# Antibody substitutions against a CDGSH iron-sulfur domain

The binder covers a mixed surface on a CDGSH iron-sulfur domain-containing protein from Actinomycetota: strands carrying basic and hydrophobic side chains, the neighboring loops, and the edge of a helix. All structures and binding outcomes described here come from computation, not experiment.

Target sequence: MSETTEGPTKVTLIPDGPLMVTGEVEICDNDGNVLRTASKISLCRCGHSEIKPYCDGAHKRNNFKA

Starting antibody Fv: VH: EVQLVESGGGLVQPGGSLRLSCEASEIGFTELPSNWVRQAPGKGLEWVSIIDMTGDTDYADSVKGRFTISRDNSKNTMYLQMNSLRAEDTAVYYCARGADPKMFIFWGQGTLVTVSS VL: QSVLTQPPSVSAAPGQKVTISCSGSSSNIGRNAVSWYQQLPGTAPKLLIYDNSYRVSGIPDRFSGSKSGTSATLGITGLQTGDEADYYCGTWDDSLDGIVFGGGTKLTVL

The two are predicted to dock like this:
């Protein structure tokens, strides 16, 4: 890994947009298997992404407000 | 709808330079990472470079030191400055975006770069 | 020579099933999520499968993905002539610190 986060992992609420996670995380399936790891990733909170749980910009297409 | 439009391709001599552009609609470069992926004629896909949501960049070893990725968020445009071009850089260059740096959900239609004497 | 190895071609009749393999190593497929892309003739690639086995919304369930050890497989059932395309696997490689693709597999439906 060329980049390491040394504090708590942060979840940033992008206005009207995704949750931006900065820090080491594992994305797991419901059985607990690790699907991928990331140190920076945008997660959907609008519910309309075509690649859930990841952001694909659907929040713009659906005029999501938060 | 999300669209990515590449431009700036063309014919250039070895040792020359070109600057490619990728104009994105609707989704800013601070919301999703963006990549260049190239495909030599008749060949497979090769990842070239990334600029992520925080502006951090990385490059494939084959282009490191010769290519520079950048963006202008006010124009919603990403760039690839290609210097010291070689024949093996001949390819269609795609702008590609995903939710993290490791997958590509959105692709442009590509711009052809030909490096030939 | 691609870091990830795919067969150069596969073929089957309409309605049949094929699988396309993607062989890698512990530094790529063994540790990292695999994506699959379809490239129809004359077009840009299109994401089909992400995170080994998850379909992009709208992709029919006759497309499936799986991963075991350092290998991944794309399965396509109920083959249609519109499935004729090049198919690429892709993943991250920890040793190269970058994204790697297979060399591509040409699917012919005859």
């Amino acid at each position: 890994m060329s980049e390491t986060t040394e504090g708590p992992t942060k979840v940033t609420l992008i206005p009207d947009g995704p949750l931006m996670v900065t820090g080491e995380v594992e994305i797991c399936d419901n059985d607990g298997n690790v699907l991928r790891t990331a140190s920076k990733i945008s997660l959907c909170r609008c519910g309309h992404s075509e690649i859930k749980p990841y952001c694909d910009g659907a929040h713009k297409r659906n005029n999501f407000k938060a | 709808e999300v669209q990515l439009v590449e431009s700036g391709g063309g014919l250039v001599q070895p040792g020359g330079s070109l600057r490619l552009s990728c104009e994105a609609s609707e989704i800013g470069f601070t919301e999703l990472p963006s990549n260049w992926v190239r495909q030599a004629p008749g060949k497979g896909l090769e990842w070239v470079s990334i600029i992520d949501m925080t502006g951090d960049t990385d490059y494939a070893d084959s282009v490191k030191g010769r290519f520079t990725i950048s963006r202008d968020n006010s124009k919603n445009t990403m760039y690839l400055q290609m210097n010291s071009l070689r024949a093996e850089d001949t390819a269609v260059y795609y702008c590609a975006r995903g939710a993290d740096p490791k997958m590509f959900i959105f692709w442009g239609q590509g711009t052809l770069v030909t490096v030939s004497s | 020579q691609s870091v990830l190895t795919q067969p150069p071609s596969v073929s089957a009749a309409p309605g049949q099933k094929v699988t396309i393999s993607c062989s890698g190593s512990s530094s790529n497929i063994g540790r990292n999520a695999v994506s699959w892309y379809q490239q129809l003739p004359g077009t840009a690639p299109k994401l089909l499968i992400y995170d080994n086995s998850y379909r992009v919304s709208g992709i029919p369930d006759r497309f499936s993905g799986s991963k075991s050890g350092t290998s991944a497989t794309l399965g396509i059932t109920g083959l249609q002539t519109g499935d004729e395309a090049d198919y690429y696997c892709g993943t991250w490689d920890d040793s190269l610190d970058g994204i790697v693709f297979g060399g591509g597999t040409k699917l012919t439906v005859l």

Residues are numbered sequentially along each chain, not by an antibody convention. Each candidate is built from and compared with the reference, the best design so far.

## Heavy-chain Asp52Gln and light-chain Tyr50Arg

Heavy-chain Asp52, in CDR-H2, forms a salt bridge with target Lys40. Light-chain Tyr50, a framework residue, lies against target Ile51, Lys52 and Tyr54 and hydrogen-bonds to the Lys52 backbone. The candidate is expected to be a weaker binder. Gln52 touches Lys40 without pairing charges, while Arg50 bonds to the loop backbone but packs only against Ile51. Either loss could be responsible.

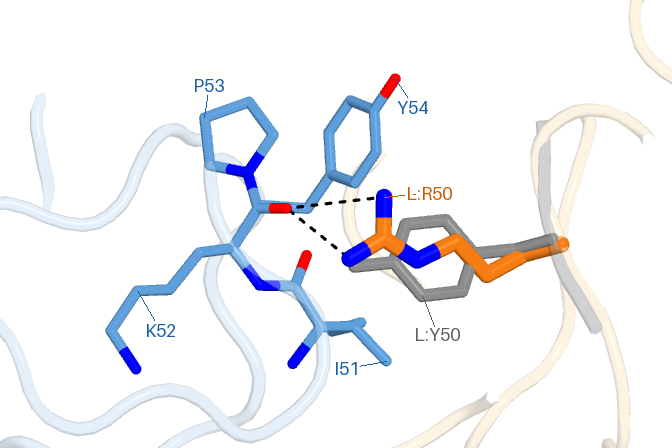
Light-chain Tyr50Arg beside target Ile51, Lys52 and Tyr54, with the old side chain gray, the new one orange and target residues blue. The close-ups each come from a single predicted structure, whose polar contacts are dashed; the description keeps to bonds found in a majority of the models.

## Heavy-chain Pro33Ser

Pro33, in CDR-H1, makes no stable contact with the target. With serine, the antibody is expected to be a stronger binder, and this becomes the reference. Ser33 makes no stable contact either, but heavy-chain Glu31 gains target Ile14 and Pro18, and heavy-chain Ala99 packs against Ser42, although heavy-chain Met103 leaves Ile51. Removing proline's backbone constraint may let the loop settle better.

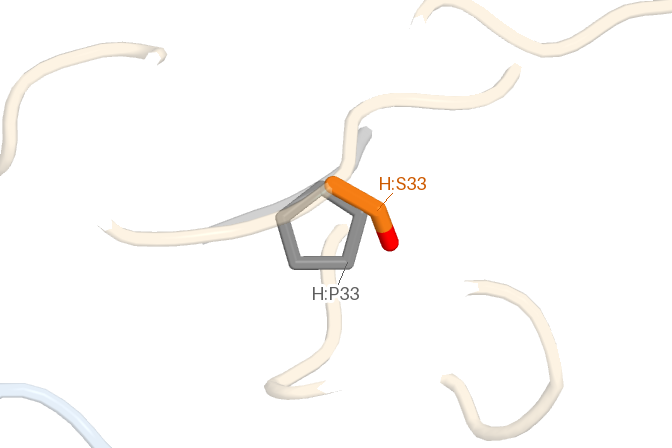
Heavy-chain Pro33Ser, with no target residue near enough to draw.

## Heavy-chain Thr54Asp

Thr54, in CDR-H2, rests against target Lys40 and hydrogen-bonds to it. A weaker binder is expected, even though Asp54 forms a salt bridge. Heavy-chain Asp52 and Asp56 already pair with this lysine, so another carboxylate may add more repulsion and desolvation cost than attraction.

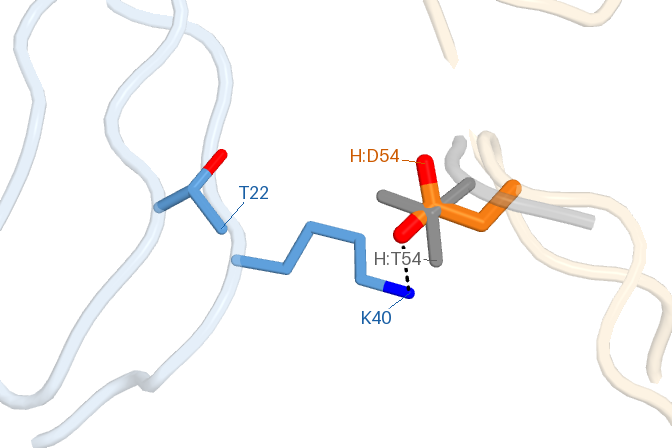
Heavy-chain Thr54Asp near target Thr22 and Lys40.

## Heavy-chain Asp52Ser and light-chain Ser57Asn

Asp52 pairs with target Lys40, and Ser57, in CDR-L2, touches target Glu50 and shares a backbone hydrogen bond with it. Together the substitutions are expected to give a weaker binder. Asn57 keeps both interactions, whereas Ser52 offers only a neutral hydrogen bond, making the lost salt bridge the likelier cause.

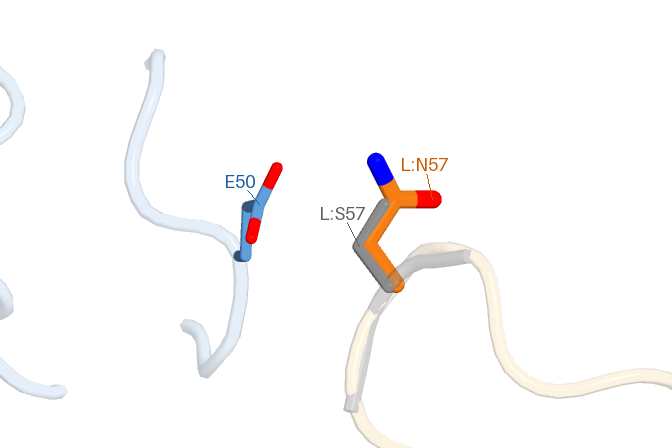
Light-chain Ser57Asn beside target Glu50.

## Heavy-chain Glu31Val and Leu32Phe

In CDR-H1, Glu31 touches target Ile14 and Pro18, hydrogen-bonds to His59, and bonds through its backbone to Ser42. Leu32 rests on target Cys55. This candidate is expected to be a stronger binder, and both substitutions carry forward. Val31 retains Pro18 and the backbone bond while giving up Ile14 and His59, and Phe32 spans Cys55 and Asp56. Better nonpolar coverage plausibly helps, though neither substitution can be credited alone.

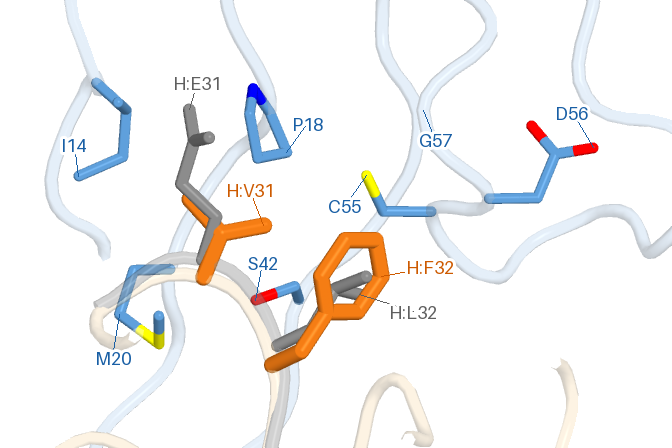
Heavy-chain Glu31Val and Leu32Phe among target Ile14, Pro18, Ser42, Cys55 and Asp56.

## Heavy-chain Phe106Pro and light-chain Val56Thr

Phe106, in CDR-H3, lies against target Asp56, and Val56, in CDR-L2, against target Ile51. The pair is expected to make a weaker binder. Pro106 has no lasting target contact, while Thr56 keeps Ile51 and adds Glu50. Losing the aromatic ring and constraining the backbone may be the cost, though a polar threonine beside Ile51 could contribute.

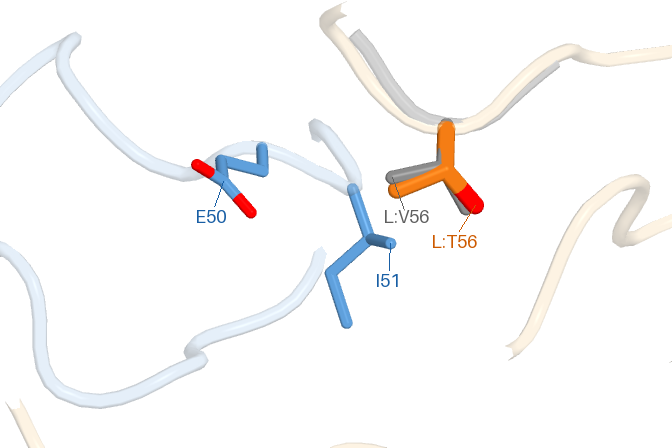
Light-chain Val56Thr beside target Glu50 and Ile51.

## Heavy-chain Asp100Thr and Lys102Tyr

In CDR-H3, Asp100 forms a salt bridge with target Arg36 and touches Ile41, while Lys102 only grazes Arg36 and Thr37. The expectation is a weaker binder. Thr100 hydrogen-bonds to Arg36 and adds target Tyr54, and Tyr102 lies against Arg36, but heavy-chain Met103 loses that arginine. The new contacts may not compensate for the missing charge pair.

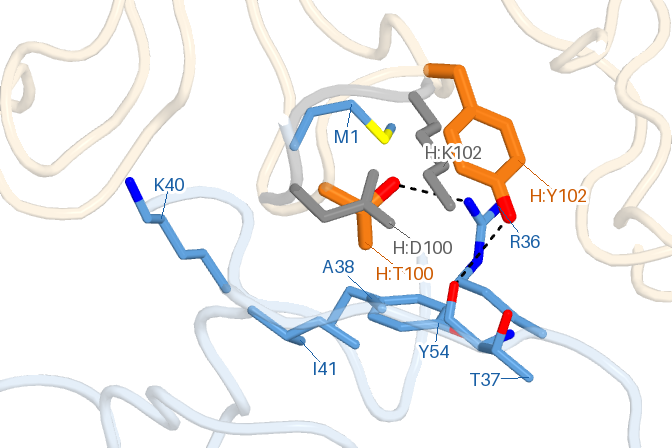
Heavy-chain Asp100Thr and Lys102Tyr near target Arg36, Thr37, Ile41 and Tyr54.

## Light-chain Tyr50Pro

Tyr50 covers target Ile51, Lys52 and Tyr54 and bonds to the Lys52 backbone. Proline here is expected to yield a weaker binder. It makes only a backbone hydrogen bond to target Arg36, although light-chain Tyr54 takes over the Lys52 contacts. As with the earlier arginine, the broad aromatic face is gone, suggesting that the ring matters.

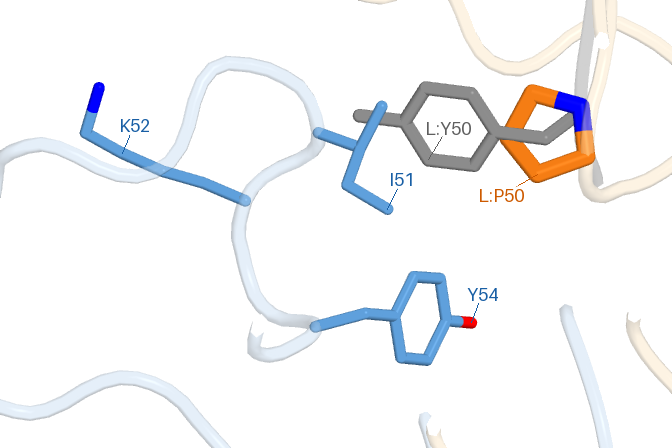
Light-chain Tyr50Pro beside target Ile51, Lys52 and Tyr54.

## Heavy-chain Phe32Leu and Thr54Gly

Phe32 covers target Cys55 and Asp56, and Thr54 hydrogen-bonds to target Lys40. This combination is expected to be a weaker binder. Leu32 reaches only Cys55, and Gly54 scarcely meets Lys40. Both remove contact surface, so either could explain the decline.

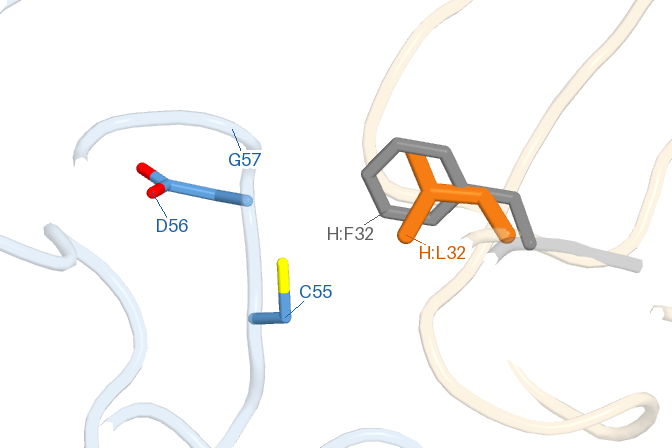
Heavy-chain Phe32Leu near target Cys55, Asp56 and Gly57.

## Heavy-chain Ser33Ala

Ser33 has no persistent target contact. The alanine version is expected to be neither a stronger nor a weaker binder, so serine stays. Ala33 also lacks such contact, suggesting that the earlier gain comes from removing proline and does not need a hydroxyl.

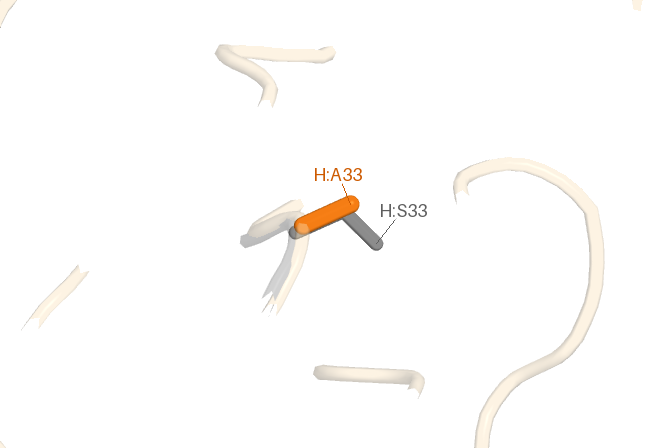
Heavy-chain Ser33Ala, with no target residue within drawing range.

## Heavy-chain Asp52Glu and light-chain Asp94Glu

Asp52 pairs with target Lys40, while Asp94, in CDR-L3, has no stable target contact. This candidate is expected to be a much weaker binder. Glu52 keeps the salt bridge and Glu94 remains unengaged, but heavy-chain Asp100 and Met103 lose their packing against target Arg36. The longer side chain at position 52 may shift the fit, though the contacts do not fully explain so large a drop, and Glu94 cannot be excluded.

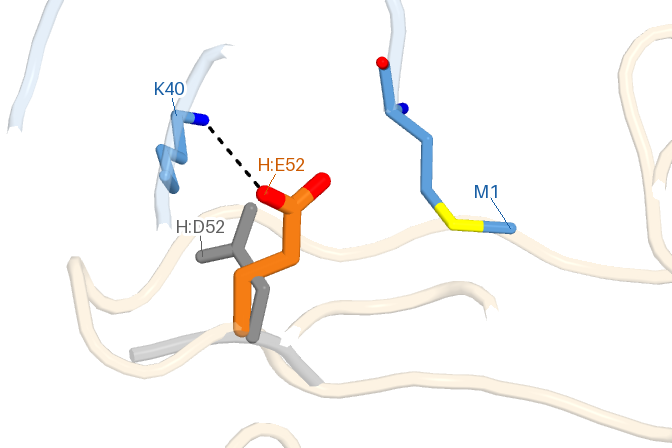
Heavy-chain Asp52Glu near target Met1 and Lys40.

## Light-chain Ser57Asn

Ser57 touches target Glu50 and bonds to it backbone to backbone. With this substitution alone, an about equally strong binder is expected, and the reference stays. Asn57 preserves both interactions. Although the reference has changed since, this points to Asp52Ser as the liability in the earlier pairing.

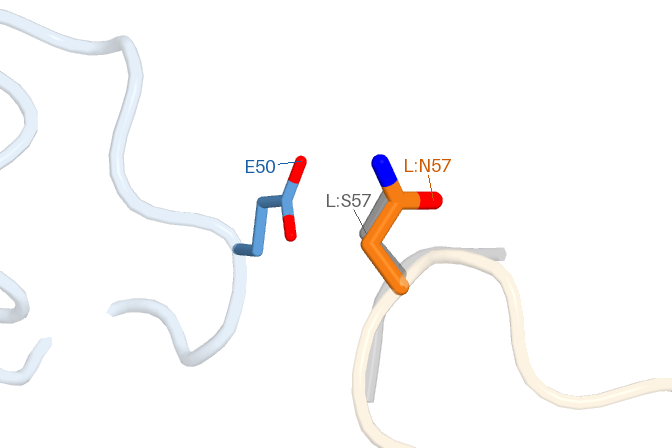
Light-chain Ser57Asn next to target Glu50.

## Heavy-chain Asp100Glu

Asp100 pairs with target Arg36 and touches Ile41. Glutamate is expected to give a comparable binder and is not adopted. It keeps both contacts and adds target Ala38. Charge appears to matter more than length here.

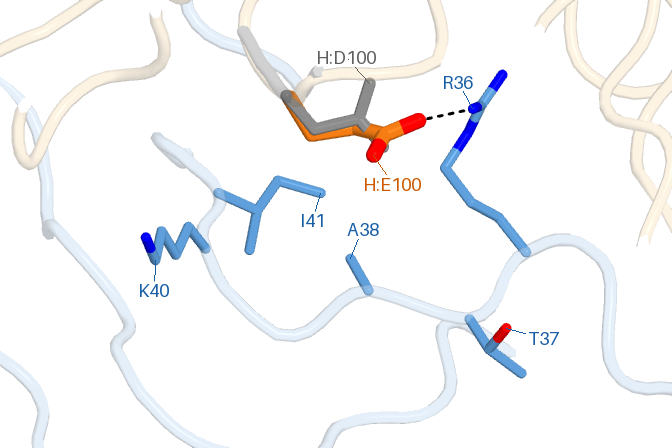
Heavy-chain Asp100Glu among target Arg36, Ala38 and Ile41.

## Heavy-chain Phe106Tyr and light-chain Ser57Pro

Phe106 rests on target Asp56, and Ser57 shares a backbone hydrogen bond with target Glu50. A much weaker binder is expected from this pair. Tyr106 adds a bond to the Asp56 backbone, but Pro57, which has no amide hydrogen, loses the Glu50 bond. Light-chain Tyr50 also loses its packing on target Lys52, and light-chain Val56 leaves Ile51. Disruption of CDR-L2 is the likelier cause, although Tyr106 is not tested alone.

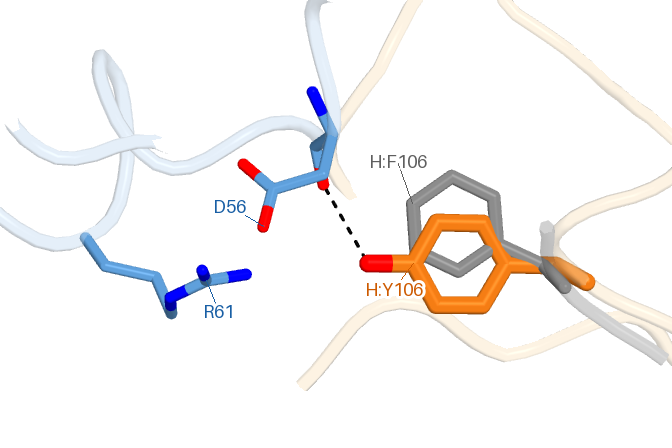
Heavy-chain Phe106Tyr near target Asp56 and Arg61.

## Light-chain Ile99Asn

Ile99, in CDR-L3, makes no lasting contact with the target. The candidate is expected to be a stronger binder and becomes the reference. Asn99 makes none either, so the contacts do not explain the gain; an indirect effect on loop shape is possible.

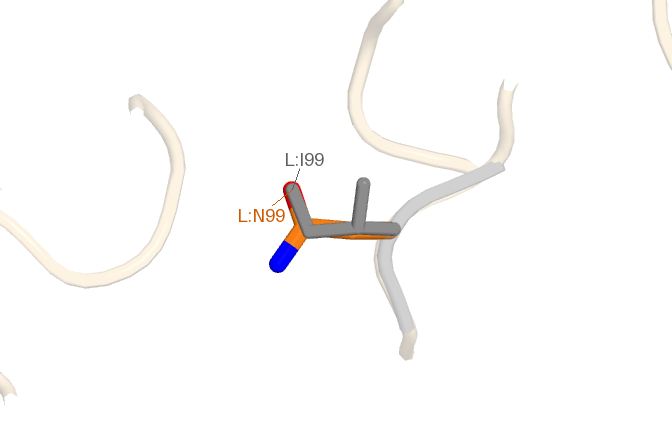
Light-chain Ile99Asn, with no target residue close enough to show.

## Heavy-chain Thr30Asp

Thr30, in CDR-H1, just brushes target Met20. Aspartate is expected to leave the antibody about as strong a binder, and threonine stays. Asp30 only skims target Ile14 and Met20, probably too lightly to matter.

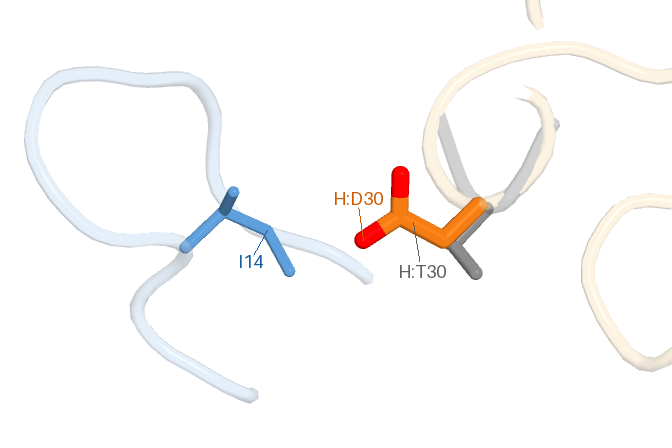
Heavy-chain Thr30Asp near target Ile14.

## Heavy-chain Val31Ile

Val31 touches target Pro18 and bonds through its backbone to Ser42. No stronger or weaker a binder is expected, so valine remains. Ile31 keeps both interactions and reaches target Ile14, an addition that apparently contributes little.

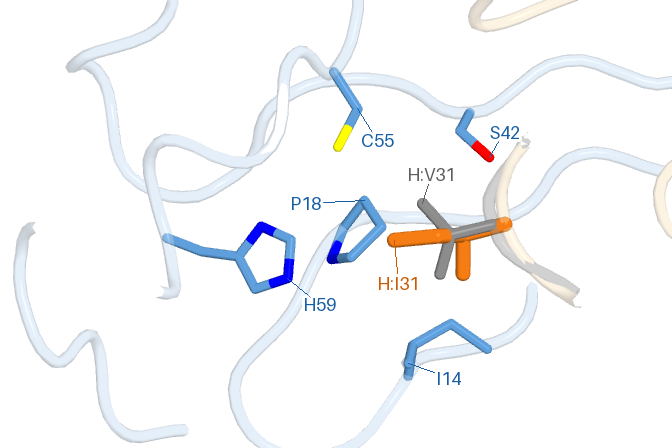
Heavy-chain Val31Ile among target Ile14, Pro18 and Ser42.

## The best design and what the target favors

The best design carries heavy-chain Glu31Val, Leu32Phe and Pro33Ser with light-chain Ile99Asn. It is expected to be a much stronger binder than the starting antibody, and its interface is predicted with confidence.

Final Fv: VH: EVQLVESGGGLVQPGGSLRLSCEASEIGFTVFSSNWVRQAPGKGLEWVSIIDMTGDTDYADSVKGRFTISRDNSKNTMYLQMNSLRAEDTAVYYCARGADPKMFIFWGQGTLVTVSS VL: QSVLTQPPSVSAAPGQKVTISCSGSSSNIGRNAVSWYQQLPGTAPKLLIYDNSYRVSGIPDRFSGSKSGTSATLGITGLQTGDEADYYCGTWDDSLDGNVFGGGTKLTVL

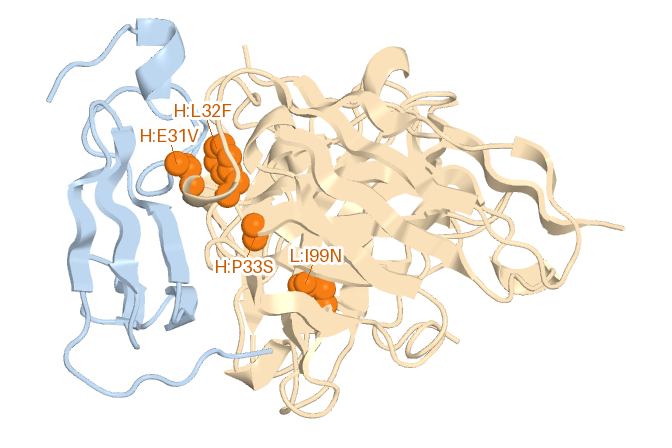
The final complex, with the target pale blue, the binder pale orange and side chains that differ from the start as orange spheres.

The predictions favor acidic partners for two basic target residues. Lys40 is best served by heavy-chain Asp52 and Asp56 with a neutral Thr54. Arg36 pairs with light-chain Asp51 and with either aspartate or glutamate at heavy-chain position 100.

Around these charges, the predictions favor nonpolar and aromatic cover: heavy-chain valine or isoleucine at position 31 against target Pro18, heavy-chain Phe32 and Phe106 over the target's Cys55–Asp56 segment, and light-chain Tyr50 across target Ile51, Lys52 and Tyr54. Backbone hydrogen bonds join heavy-chain Val31 and Ala99 to target Ser42, and light-chain serine or asparagine at position 57 to target Glu50. Away from direct contact, serine or alanine suits heavy-chain position 33, and asparagine suits light-chain position 99.

The predictions argue against an extra acid at heavy-chain position 54 and against proline at heavy-chain position 33 or light-chain position 50. On the less certain evidence of paired substitutions, they also disfavor replacing heavy-chain Asp52, neutralizing heavy-chain Asp100, and placing proline at heavy-chain position 106 or light-chain position 57.